Designing a minibinder against a NUDIX hydrolase

The target was a NUDIX hydrolase from Erysipelotrichia, possibly a single domain of the full protein. The starting binder was a helical miniprotein of 67 residues.

Target sequence: MDKKEKTIRSREIYRGKVVNLYQDEVLCPNGQISLREIVSHRGGVAILLEINNRFVIEKQYRYAFDEEVYEIPAGKLEEGEEPLESAKRELLEETGYRPLEMIHLGNIYPTCGYSTEIIYIYYCPLAKKEERQLDSDEVIDLCLLSLEEIEKMIEENLIKDSKTIAAISLYKLRFLKNEQSFSFL

Starting binder: MEDKELEEAAKLVERAVSSLLRYYEGEEVSKEEMREFLEQVEEAIKKGYYNRYVLERLKEFLEEVLK

A model of the two together, with the target as the first chain:
Amino acid sequence: MDKKEKTIRSREIYRGKVVNLYQDEVLCPNGQISLREIVSHRGGVAILLEINNRFVIEKQYRYAFDEEVYEIPAGKLEEGEEPLESAKRELLEETGYRPLEMIHLGNIYPTCGYSTEIIYIYYCPLAKKEERQLDSDEVIDLCLLSLEEIEKMIEENLIKDSKTIAAISLYKLRFLKNEQSFSFL
Amino acid sequence: MEDKELEEAAKLVERAVSSLLRYYEGEEVSKEEMREFLEQVEEAIKKGYYNRYVLERLKEFLEEVLK
Repeated sequence: MDKKEKTIRSREIYRGKVVNLYQDEVLCPNGQISLREIVSHRGGVAILLEINNRFVIEKQYRYAFDEEVYEIPAGKLEEGEEPLESAKRELLEETGYRPLEMIHLGNIYPTCGYSTEIIYIYYCPLAKKEERQLDSDEVIDLCLLSLEEIEKMIEENLIKDSKTIAAISLYKLRFLKNEQSFSFL
Repeated sequence: MEDKELEEAAKLVERAVSSLLRYYEGEEVSKEEMREFLEQVEEAIKKGYYNRYVLERLKEFLEEVLK
């Protein structure tokens, strides 16, 4: 409440297919005027899909880093699309799995310093592979990794994707917390 | 030996989920088949080779259909 900044002027610098860039002049609580650079983004979904006691990890090329990145299935929200609908659609499109159940684990702000992007994170414990091309190369490059394998890759900094790390963390907090004892100091 | 039990549980899960999806899409499904799935899921839970949370959720879906 006391920390709110009031927009005095907003200037659209760029309107893109994926992001819009704004320069906002804001009045700070201390009375000073500051400039805020804001990247407006529709947001996305990410799905931690569990199949046979393993999780689906994709290896996806990311132009911004010019490298392949290990990620859970993910995609952008479409105009007017609810996050759950988007998650089901993206999961089917990217992996060929039709979900029976989707559980909302939480949301993240991947770049809260200047982006409005929100990623809605889901866990899918029950899904069926569509019958078409069950063993086809078309579903290739999907890795089925155990939680332990993923944790090791995170520890070794082989998995750098923030939504993937967050999904694993949220999953563990929700489902594995009861299997660990707490020490009270 | 654990690989066989895990593989059997995985096939059970796949078949049961497929039948449940057809049911929720409005197709007719055999209640006798659903009862067989439920019995096998309960047995798989006792064996402990497959993710227990996944099997318990599957059991709940099957029980709802069989109400």

The site on the target combined hydrophobic side chains (L100, I103, Y123, P125, L126, A127 and F175) with polar and charged ones (E50, N52, N53, R98, E101 and K128). The binder met it with helix 1, helix 3 and the loop leading into helix 3. Every structure and outcome here is a model's prediction, not a laboratory measurement. A script chose the mutations, and each candidate was built from and compared with the working design, the best one up to that point.

The first candidate changed V to F at position 13, and the model predicted much weaker binding. The valine, in helix 1, had only grazed target L126. With phenylalanine there, the binder could not be placed with confidence, perhaps because the ring needed more room than this spot offered.

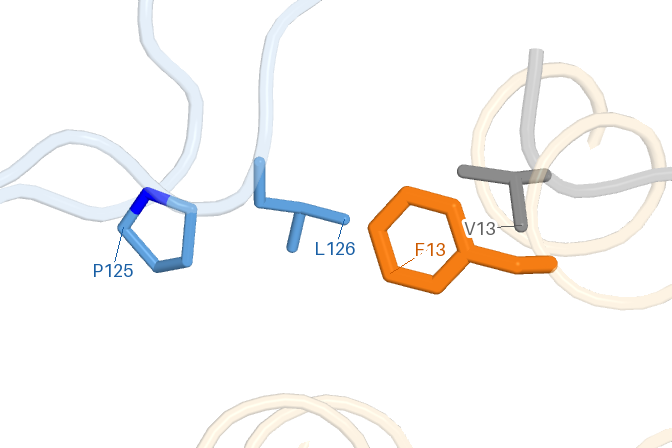
V to F at position 13 near target P125 and L126, with the old side chain in gray, the new one in orange and target residues in blue. Throughout, dashed lines are the polar contacts of just the one model drawn; a bond that most other predictions lack is treated as absent in the text.

When L to M at position 58 was introduced, the complex was predicted to be far weaker. This helix 3 leucine had rested against target L126, and the methionine version had no reliable pose. Both residues are hydrophobic, which suggests that leucine's compact, branched shape mattered.

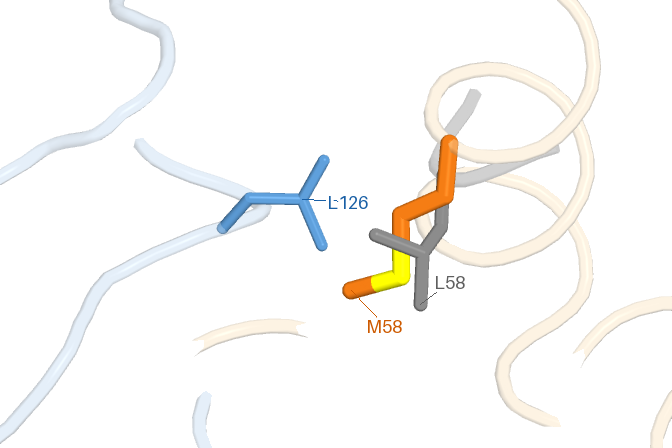
L to M at position 58 beside target L126, with the candidate overlaid on the earlier pose.

After Y to V at position 49 and F to Y at position 61, made together, predicted binding moved upward. Loop residue 49 kept its backbone hydrogen bond to target N53, and the helix 3 ring at 61 still lay against target L100, E101 and L126. Unchanged contacts left the gain unexplained, and neither mutation could be credited alone. The pair went into the working design.

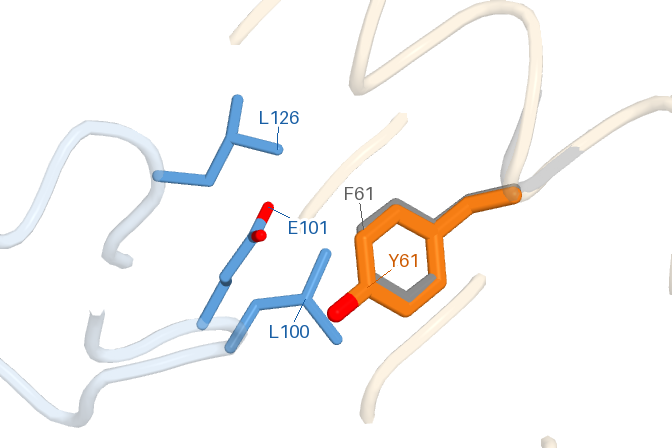
F to Y at position 61 with target L100, E101 and L126.

For V to I at position 17, the model reported badly impaired binding. Like valine, the isoleucine reached from helix 1 to target L100, L126, A127 and K128. Elsewhere, binder E14 gained a salt bridge to target K128, and binder Y61 a hydrogen bond to target E101. However, binder A10, V49 and N51 lost contacts with target N52, N53 and E50, respectively. The extra carbon may have nudged the binder out of a snug fit.

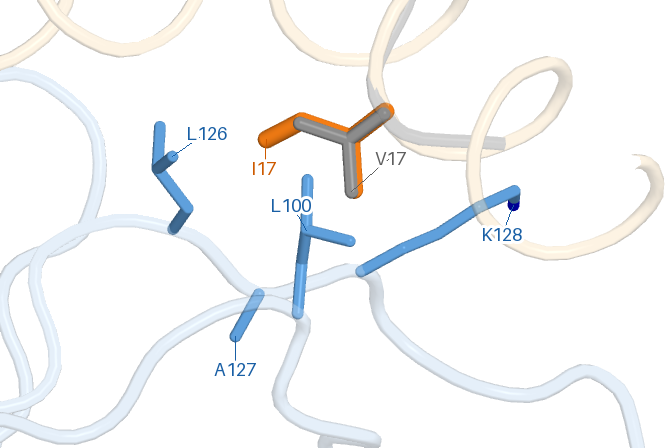
V to I at position 17 among target L100, L126, A127 and K128.

With Y to F at position 53, the modelled complex was tighter. Both rings, near the start of helix 3, nestled against target I103, Y123, P125 and F175. Only a hydroxyl was removed, and this largely hydrophobic patch plausibly preferred a ring with no polar group to bury. F53 was carried forward in the binder.

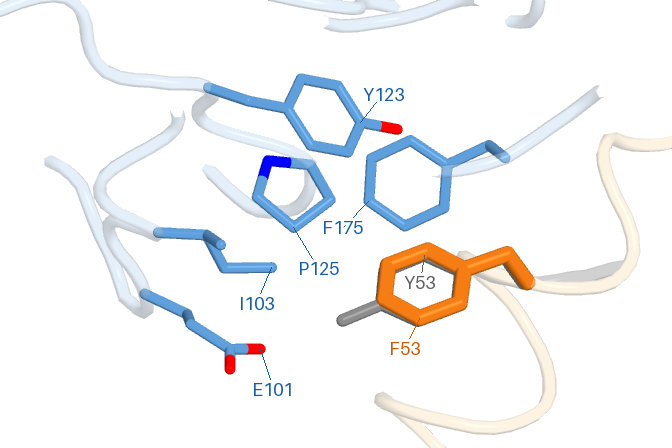
Y to F at position 53 with target I103, Y123, P125 and F175.

Per the model, L to H at position 6 lowered binding. The helix 1 leucine had just brushed target N53, whereas histidine leaned on it and hydrogen-bonded to target N52. Meanwhile, the binder's loop lost a hydrogen bond from V49 to target N53, another from Y50 to target N52, and the packing of N51 against target E50. The new bond seemed to come at the loop's expense.

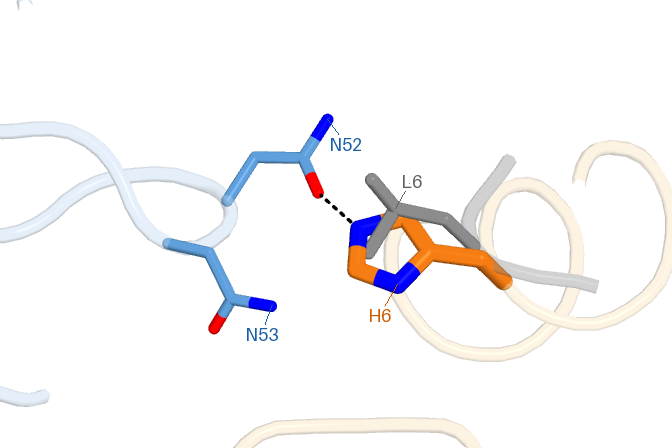
L to H at position 6 beside target N52 and N53.

The prediction for E to V at position 25 was a large loss of binding. The helix 1 glutamate had formed a salt bridge with target R98, while valine made no lasting contact. Losing the charge pair was a likely cause, though valine is also less comfortable in a helix.

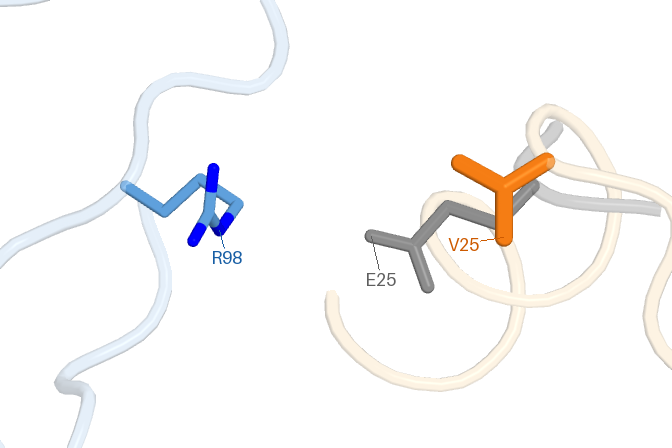
E to V at position 25 near target R98.

Once E to T at position 7 was introduced, the complex was expected to be weaker. Neither residue touched the target consistently, so contacts offered no explanation. Threonine favors helices less than glutamate does and may have unsettled helix 1.

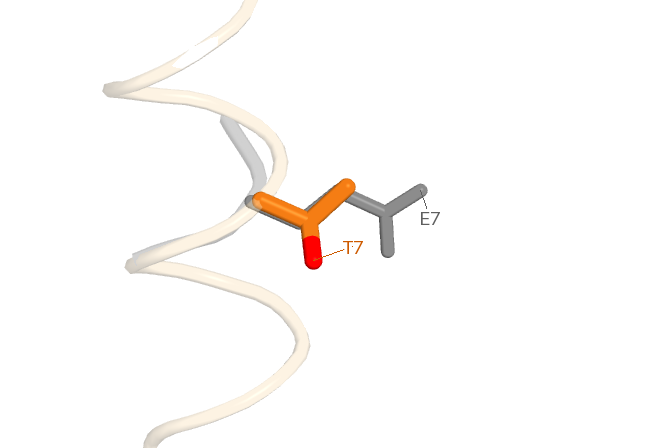
E to T at position 7, with no target residue close enough to be drawn.

Relative to the working design, Y to Q at position 61 sent predicted binding sharply downward. Tyrosine had covered target L100, E101 and L126. Glutamine stayed against L100 and hydrogen-bonded to E101 but no longer reached L126. Binder V49, F53 and V54 also lost contacts with target N53, P125 and L126, respectively. A broad ring, whether phenylalanine or tyrosine, apparently braced helix 3 better than a flexible amide.

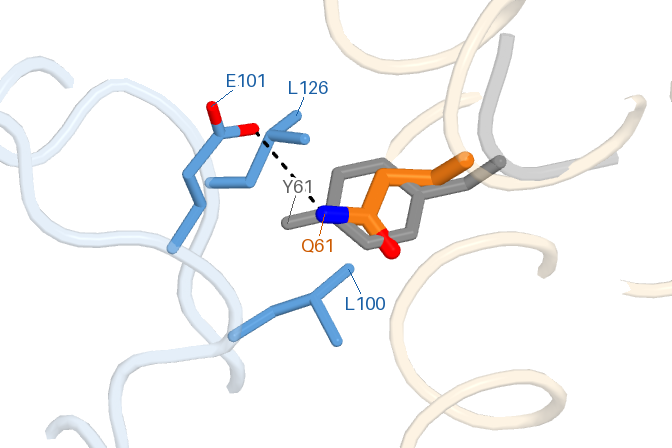
Y to Q at position 61 with target L100, E101 and L126.

For V to P at position 54, the model returned improved binding. Valine had touched target P125 and L126, and proline kept only P125. Binder N51 shifted its packing from target E50 to N53, and binder Y61 came away from target L126. These contacts gave no obvious reason for a gain. Proline often suits the first turn of a helix, however, and may have steadied the start of helix 3. It joined the working design.

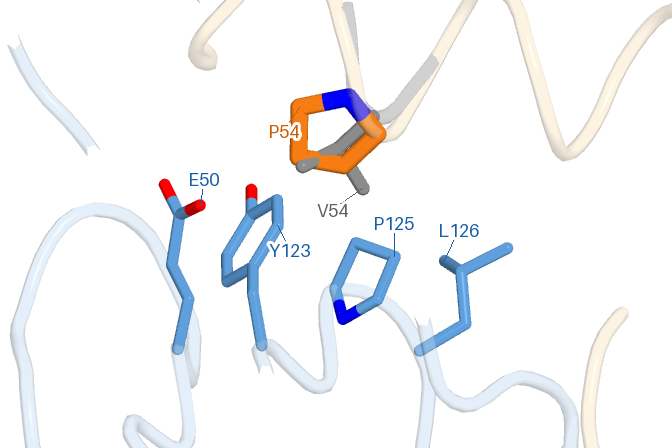
V to P at position 54 with target E50, Y123, P125 and L126.

With L to E at position 21 in place, the predicted complex was much weaker. This helix 1 leucine had been lying against target L100 and K128. Glutamate found no stable partner, even though lysine carries the opposite charge. The binder shifted, and its A10, V17 and S18 lost touch with target N52, A127 and K128, respectively. The leucine had probably served as a hydrophobic anchor.

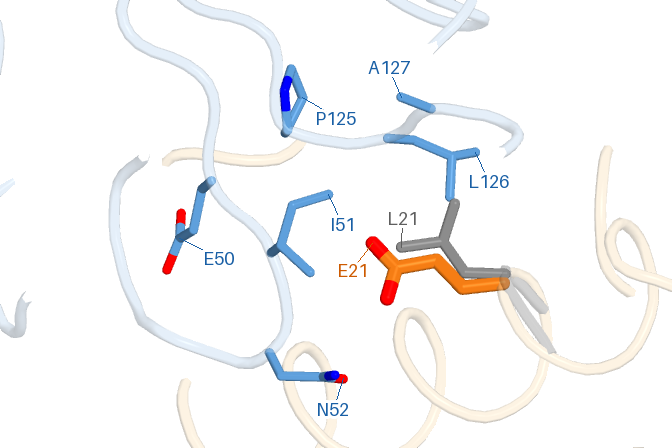
L to E at position 21, with the earlier binder overlaid on the new pose and target E50, N52, L126 and A127 among the residues drawn.

After V to I at position 49, computed binding moved neither up nor down to any real extent. The backbone hydrogen bond to target N53 persisted, and binder Y61 regained contact with target L126. Tyrosine, valine and isoleucine had all made that bond, as befits an interaction that does not use the side chain. The working design kept valine.

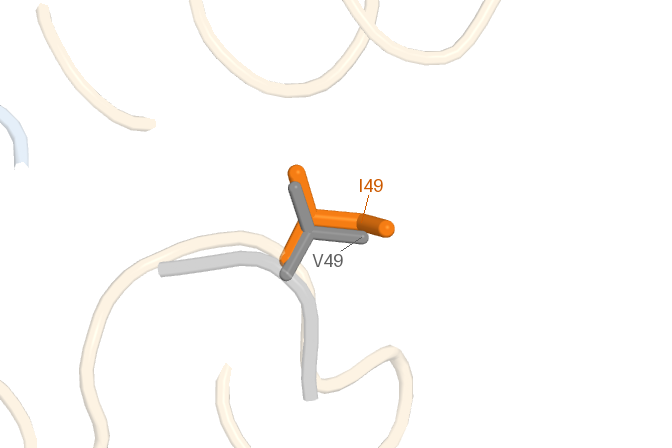
V to I at position 49, with no target residue near enough to be shown.

The model's result for L to F at position 6 was essentially unaltered binding. Phenylalanine settled against target N52 and N53, which leucine had only skimmed. Taken with the histidine result, this suggested that a ring could fit here, but that extra contact with these asparagines brought no benefit in itself. Leucine stayed.

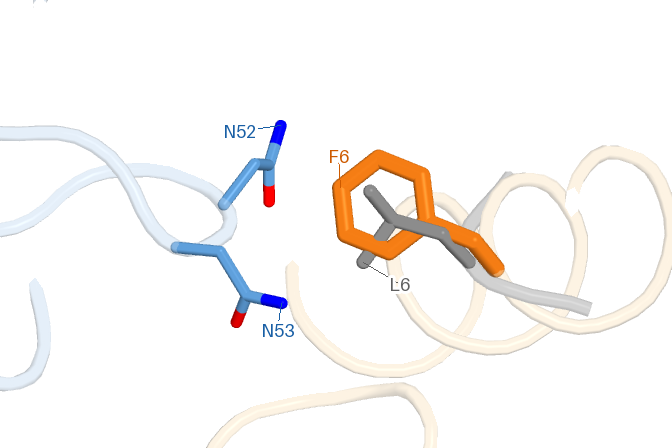
L to F at position 6 beside target N52 and N53.

When Y to K at position 24 was introduced, the modelled complex was about as tight as before. The helix 1 tyrosine had rested on target L100, which lysine scarcely reached. That contact may have been dispensable because binder V17, L20, L21 and Y61 also met L100. The mutation was not kept.

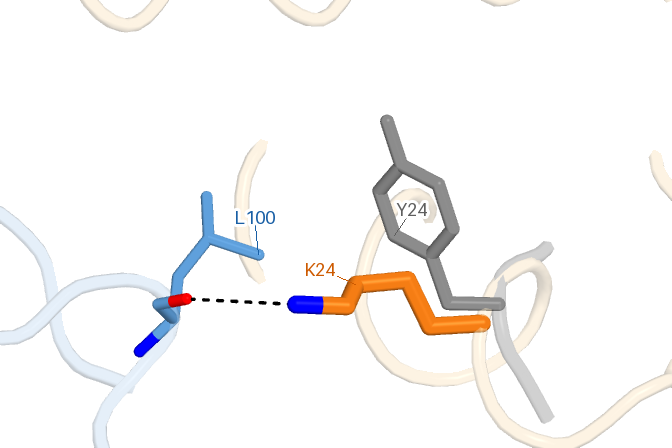
Y to K at position 24 near target L100.

Following L to F at position 20 and L to F at position 58, made together, predicted binding fell steeply. The leucines had sat against target L100 and L126, respectively, and the candidate had no dependable pose. The added rings may have overcrowded the interface or the binder's own core. Neither could be blamed alone, although methionine had already fared poorly at 58.

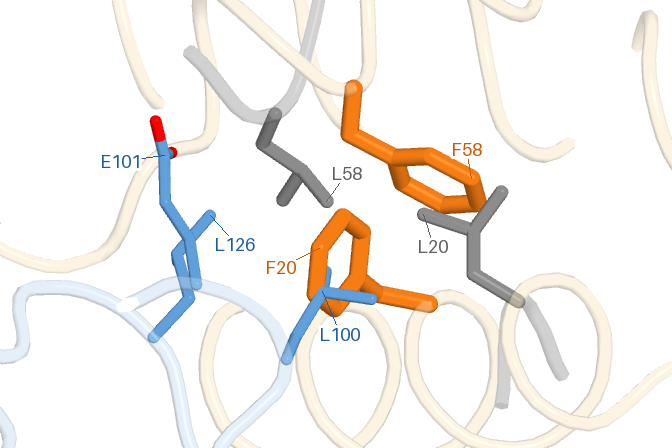
L to F at positions 20 and 58 near target L100, E101 and L126, with the candidate overlaid on the earlier pose.

The best design overall carried Y to V at position 49, Y to F at 53, V to P at 54 and F to Y at 61. It was predicted to bind far better than the starting binder, with a confidently modelled interface.

Final binder: MEDKELEEAAKLVERAVSSLLRYYEGEEVSKEEMREFLEQVEEAIKKGVYNRFPLERLKEYLEEVLK

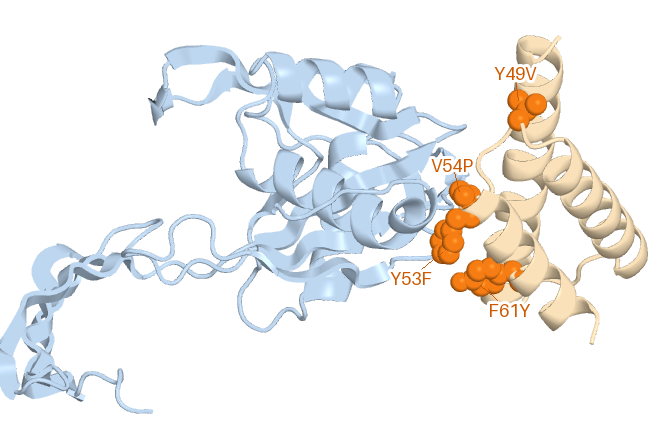
The final complex, with the target in pale blue, the binder in pale orange and side chains that differ from the start as orange spheres.

Against this target, the predictions favor closely fitted hydrophobic side chains around its L100 and L126. On the binder, that means valine at 17, leucine at 21 and 58, and an aromatic ring at 61, with V13 and L20 best left alone. They also favor phenylalanine at 53, facing target I103, Y123, P125 and F175, followed by proline at 54.

Among the polar contacts, the predictions favor preserving the hydrogen bonds from binder residues 49 to 51 to target E50, N52 and N53. Binder R57 paired with target E101 in both the starting and final designs but was never varied. Glutamate is preferred to valine at binder position 25, although its salt bridge to target R98 was not a steady feature of the final model, and to threonine at 7. There is some latitude for phenylalanine at 6, lysine at 24 and isoleucine at 49. The predictions argue against extra bulk at 13 or 17, against a charge at 21, and against gaining a polar contact at the cost of the loop's hydrogen bonds or the hydrophobic fit.